Substitutions in a minibinder for a Gemmiger DUF739 family protein

The target is a DUF739 family protein from Gemmiger, possibly a single domain of it.

Target sequence: MKGSYRELHSAIIRAGFTCSNLASAIGISPQALSHKMNGYSLFTTKEIARIGKVLNIPKNDYYTIFIEPLT

Starting binder sequence: STPQEIRDARMRAFFVGLAKLAYSDAAADVKTPEDEKDLAKFEKQLKAIEADGDAAKVKAMFHKMFMDVADFQIKPVNKEDQ

All structures and outcomes described here are model predictions, and none has been checked by experiment.

The first trial makes the binder substitutions L21N, S24R and A70F, and predicted binding is much stronger. In helix 3, A70 touches only the target's Y62, whereas phenylalanine reaches a pocket lined by target residues T45, I48, A49, K59 and Y62. In helix 1, position 21 only grazes the target's L42 and position 24 has no stable contact, before or after. The binder's D29 and I74 lose some packing. Filling the pocket is the likeliest source of the gain, although A70F is not tested alone. This design becomes the template, the best so far, on which further substitutions are made.

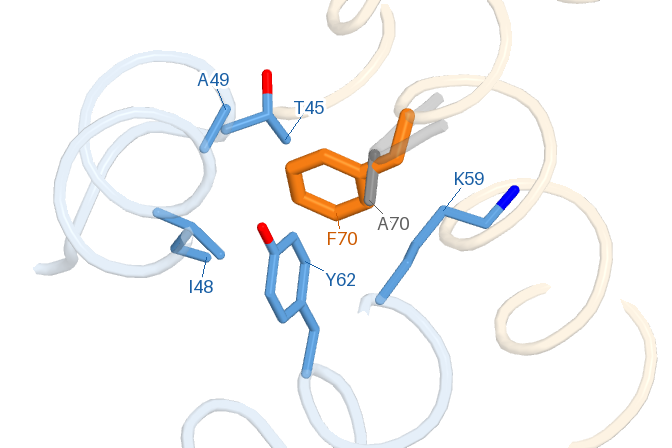
A70F with target residues T45, I48, A49, K59 and Y62, showing the old side chain in gray, the new one in orange and the target's residues in blue. These views use one predicted model apiece and draw its polar contacts as dashes; some don't hold up in repeat predictions, and the text doesn't count them.

With F14L, M67W and F70Y in trial 2, the modelled interaction gets much weaker. The binder's L14 and W67 keep their predecessors' partners, the target's L70 and K59 respectively. Tyrosine at 70, however, loses the target's T45 and I48, and the binder's F15 and F62 also lose their packing. The added hydroxyl may fit the pocket poorly, though the bulky tryptophan could contribute too. The template stays.

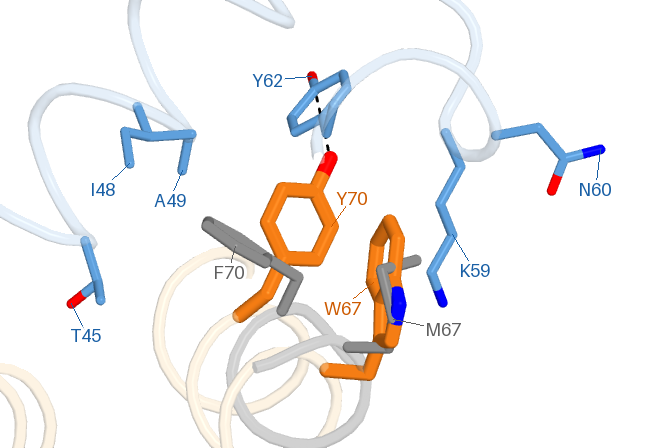
F70Y and M67W beside target residues T45, I48, A49, K59, N60 and Y62.

Trial 3 combines F14M, L18W and F66Y and ranks far worse. The binder's F66 lies against target residues I48, Y62, Y63 and I67; tyrosine gains T45 but gives up both aromatic partners. In helix 1, M14 only brushes the target, while W18 adds the target's L42 to an existing contact with L70. A polar group on a well-packed ring is a plausible cause of the loss, though it is not isolated. None of the three is kept.

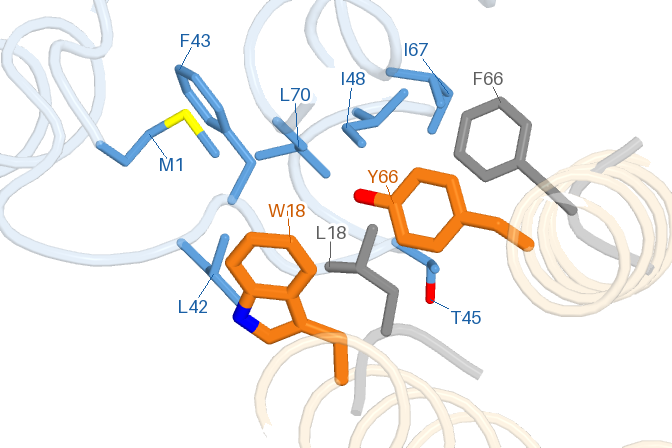
F66Y and L18W among target residues L42, T45, I48, I67 and L70.

L18H, F70Q and Q73R, in trial 4, leave predicted binding about the same. Glutamine at 70 gives up packing on the target's T45, I48 and A49 but forms a hydrogen bond to the T45 backbone. R73 keeps the hydrogen bond to the target's T45 and extends to K46 and A49, while H18 shifts from the target's L70 to L42. New contacts may offset lost ones, and the template is unchanged.

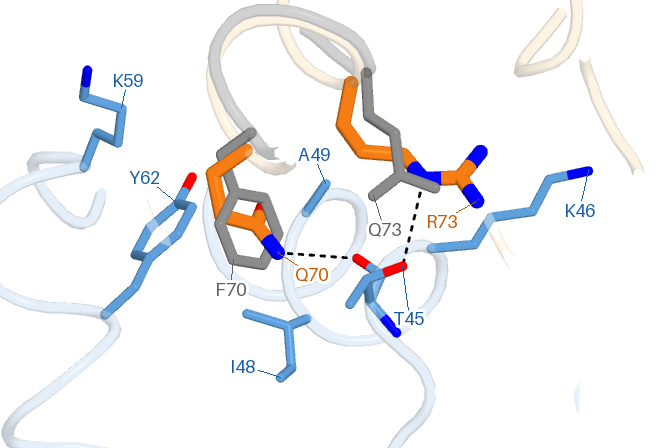
F70Q and Q73R with target residues T45, K46, I48, A49, K59 and Y62.

Trial 5 makes F70M alone, and the design is far superior by the score. Methionine retains target residues T45, I48, A49 and Y62, releasing only K59. Around it, the binder's D29 and Q73 regain packing on the target's K46, and D71 packs against K59. A flexible, unbranched hydrophobic chain seems to fill the pocket while letting its neighbours settle more closely than a rigid ring allows. M70 enters the template.

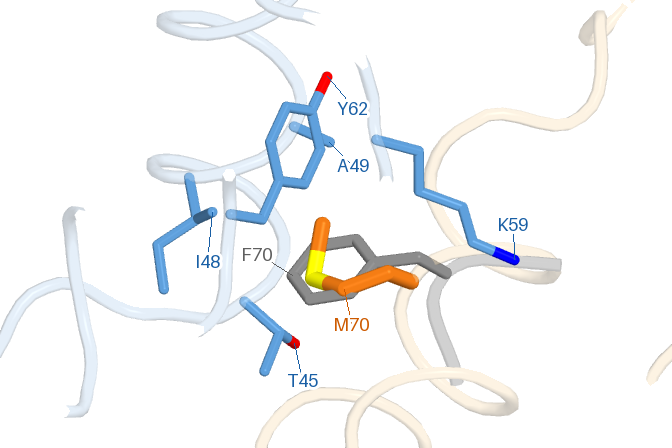
F70M next to target residues T45, I48, A49, K59 and Y62.

In trial 6, L18M, D25A and F66V make predicted binding much weaker. No reliable bound arrangement emerges, so the new contacts cannot be described. In the template, L18 touches the target's L70, D25 packs on T44 and T45 and hydrogen-bonds to the T45 backbone, and F66 covers the target's aromatic patch. Alanine has no side-chain hydrogen bond to offer and valine has far less surface than phenylalanine, so two anchors may fail together. All three substitutions are dropped.

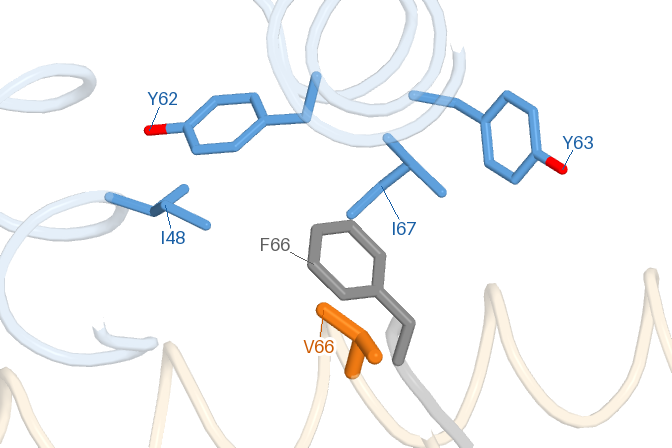
F66V with target residues I48, Y62, Y63 and I67.

Trial 7 introduces F14L, E50I and P76Q, and the modelled interaction gets stronger. Binder position 14 moves from the target's L70 to T71, while positions 50, in helix 2, and 76, in helix 3, make no lasting target contact in either form. The notable change lies further along helix 3: the binder's V77 now packs against the target's A49 and R50, and N78 hydrogen-bonds to K53. Proline disrupts helices, so its removal may let this end lie along the target, though P76Q is not tested separately. All three join the template.

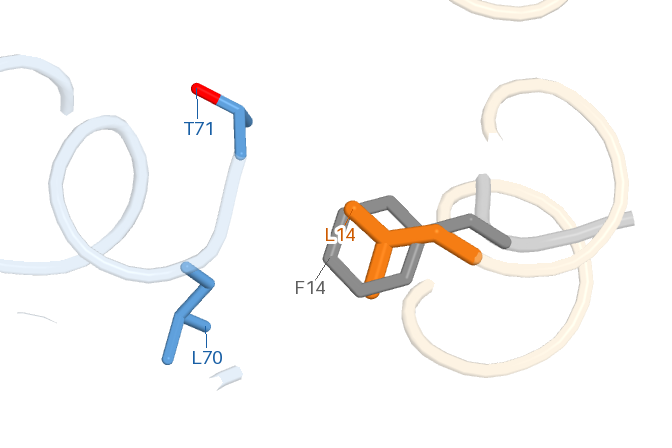
F14L near target residues L70 and T71.

The design with M11Y, V69Y and M70I, trial 8, is inferior by the score. Y11 gains firmer contact with the target's T71, but Y69 loses valine's contact with T45, and isoleucine at 70 keeps only the target's I48 and Y62. The binder's I74 and V77 also lose packing. The shorter, branched isoleucine probably fills the pocket less well, and tyrosine may not fit at 69. The template stands.

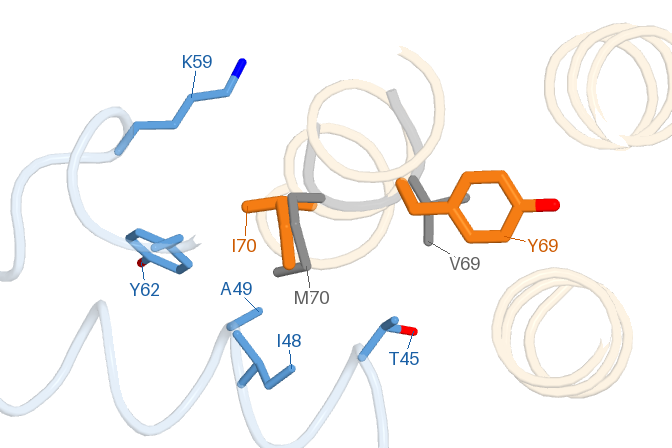
M70I and V69Y with target residues T45, I48, A49, K59 and Y62.

Trial 9 tests N21Y, A40K and Q73E, with little change in predicted binding. Y21 packs more fully on the target's L42, and position 40 in helix 2 remains out of contact. E73 reproduces glutamine's hydrogen bond to the target's T45 and its packing on T45 and K46, suggesting that shape and hydrogen bonding matter more here than charge. Nothing is carried forward.

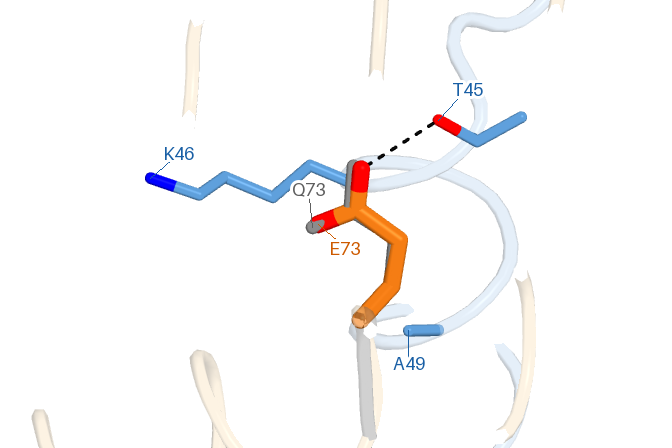
Q73E beside target residues T45, K46 and A49.

L14M, F15Q and D71E rank level with the template in trial 10. Binder positions 14 and 15 exchange their packing on the target's T71 for glancing contacts, and E71 preserves aspartate's salt bridge to the target's K59. Packing on the target's last residue appears to be worth little. The template is retained.

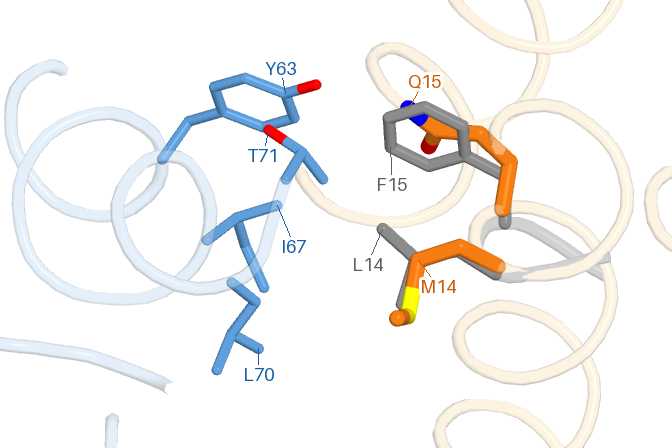
L14M and F15Q near target residues Y63, I67, L70 and T71.

Trial 11 brings together N21D, A26S and M70G, and the result is far inferior by the score. D21 gains a hydrogen bond to the target's T45, and S26 loses alanine's faint contact with it. Glycine at 70 gives up all of methionine's packing on target residues T45, I48, A49 and Y62. An empty pocket, together with glycine's low helix propensity, is the most likely explanation. The set is discarded.

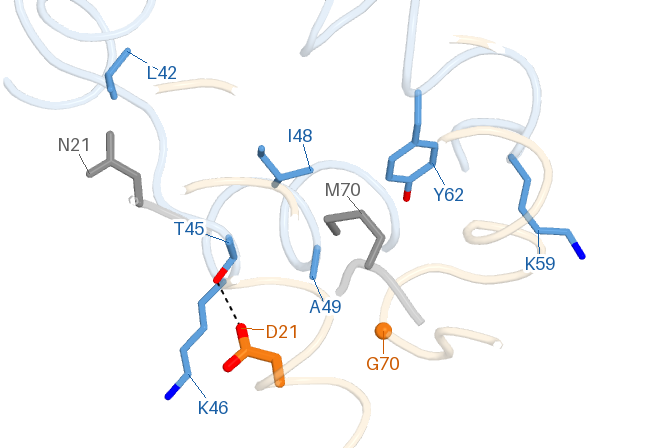
M70G and N21D with target residues L42, T45, K46, I48, A49, K59 and Y62.

After D29N, F62H and D71M in trial 12, the modelled interaction is essentially unchanged. The binder loses its salt bridges from 29 to the target's K46 and from 71 to K59, and H62 keeps the target's I67 but not Y63. The binder's D25 adds a hydrogen bond to the target's T45. That may compensate, or these two salt bridges may simply contribute little. The template remains.

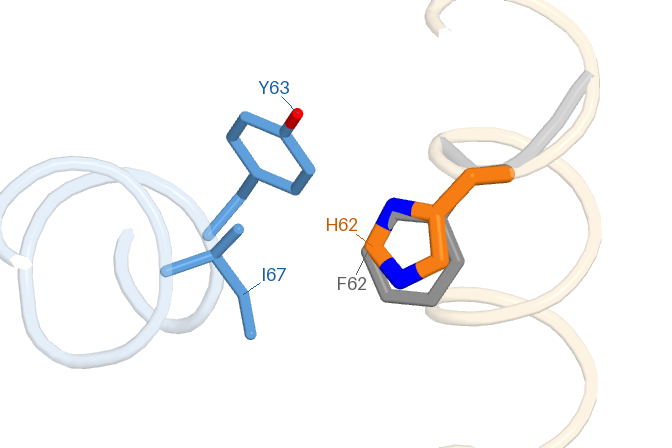
F62H next to target residues Y63 and I67.

Trial 13, with L14E, D29E and V69I, ranks about the same. E14 trades packing on the target's T71 for a salt bridge to K2, and the binder's L18 loses the target's L70. E29 and I69 are conservative replacements that keep their contacts with the target's K46 and T45, respectively. Position 14 seems to accept charge as well as hydrophobic side chains. None is adopted.

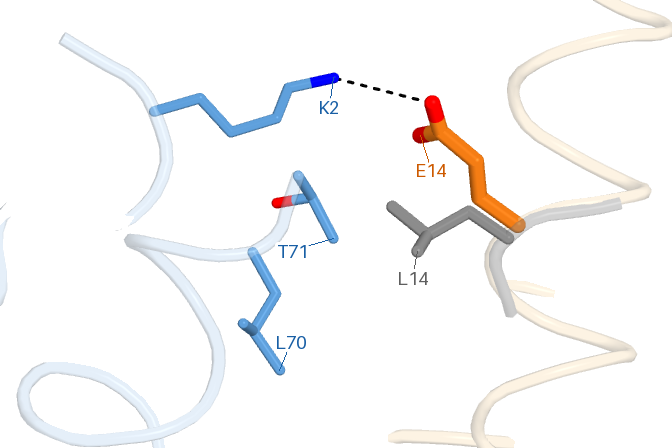
L14E with target residues K2, L70 and T71.

N21A, alone in trial 14, makes no appreciable difference to predicted binding. Alanine skims the target's L42 just as asparagine does, which suggests that the amide adds little. The template keeps N21.

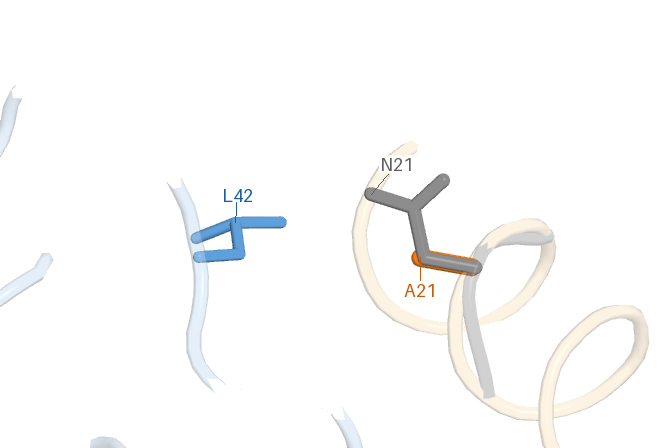
N21A beside target residue L42.

In trial 15, T2N, L14I and N21R tie with the template by the score. Position 2, in a loop, stays out of contact. R21 packs on the target's L42, while I14 only grazes the target's L70 and T71, and the binder's L18 loses its packing. This side of the interface again looks permissive, and the template is kept.

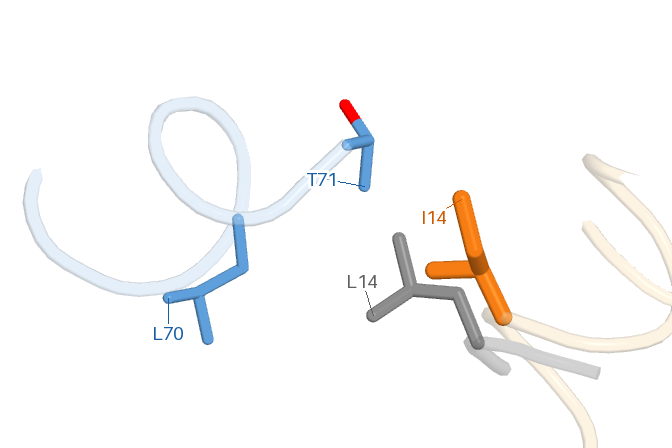
L14I near target residues L70 and T71.

Trial 16 makes N78R, and predicted binding holds steady. Asparagine's hydrogen bond to the target's K53 disappears, and arginine finds no stable partner. That bond therefore seems dispensable, and is unlikely to explain the gain in trial 7 by itself. The template keeps N78.

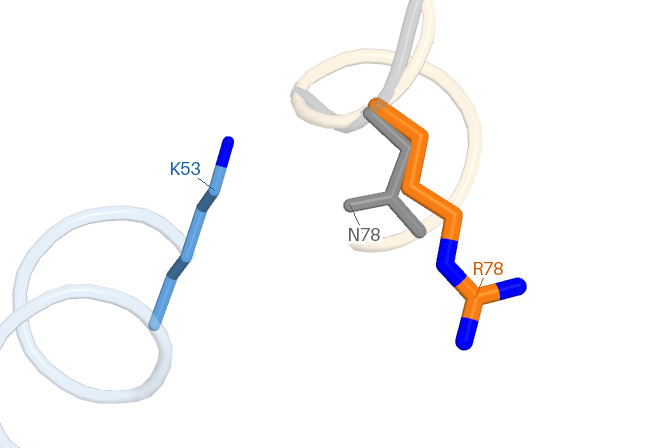
N78R with target residue K53.

With Q73Y in trial 17, predicted binding is weaker. Tyrosine packs on the target's T45, K46 and A49 but loses the hydrogen bond to T45 that glutamine, glutamate and arginine all make. The binder's M70 picks up the target's K59, but I74 loses Y62, and V77 shifts from A49 and R50 to K53. The ring probably both sacrifices a useful bond and displaces the end of helix 3. Q73 stays.

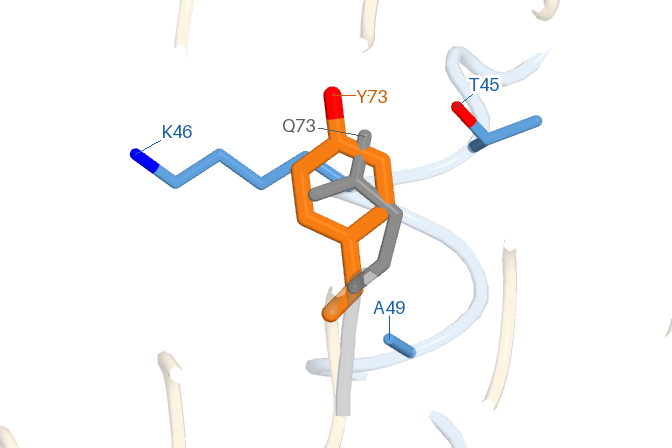
Q73Y beside target residues T45, K46 and A49.

The best design overall is the template from trial 7, carrying F14L, L21N, S24R, E50I, A70M and P76Q. It ranks far better than the start, and its interface is predicted with confidence.

Final binder sequence: STPQEIRDARMRALFVGLAKNAYRDAAADVKTPEDEKDLAKFEKQLKAIIADGDAAKVKAMFHKMFMDVMDFQIKQVNKEDQ

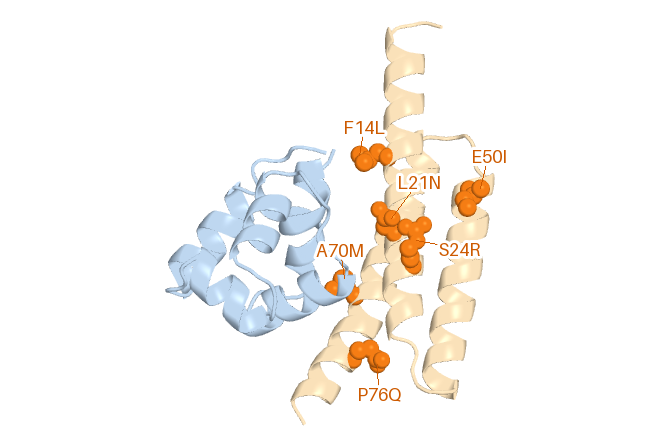
The final complex, with the target in pale blue, the binder in pale orange and side chains that differ from the start as orange spheres.

The predictions favor a binder whose helix 3 covers the target's surface around T45, I48, A49, Y62, Y63 and I67. The clearest preference is for methionine at binder position 70, which outperforms phenylalanine directly; designs with tyrosine, isoleucine or glycine there rank worse than their templates, though each has other substitutions. With the same caveat, the predictions favor keeping phenylalanine at 66, a compact aliphatic residue at 69, and aspartate at 25 for the target's T45 backbone. Position 73 is best given a flexible polar side chain that hydrogen-bonds to the target's T45, and tyrosine there is to be avoided.

A proline-free end to helix 3 also appears favorable: in the final model, the binder's V77 packs on the target's A49 and R50, E80 forms salt bridges with K46 and R50, and D81 with K53, although these three positions are never varied. Binder positions 14, 15, 21, 29, 62, 71 and 78 tolerate a range of changes, so the predictions favor securing the central hydrophobic fit and the hydrogen bonds to the target's T45 before adding peripheral contacts.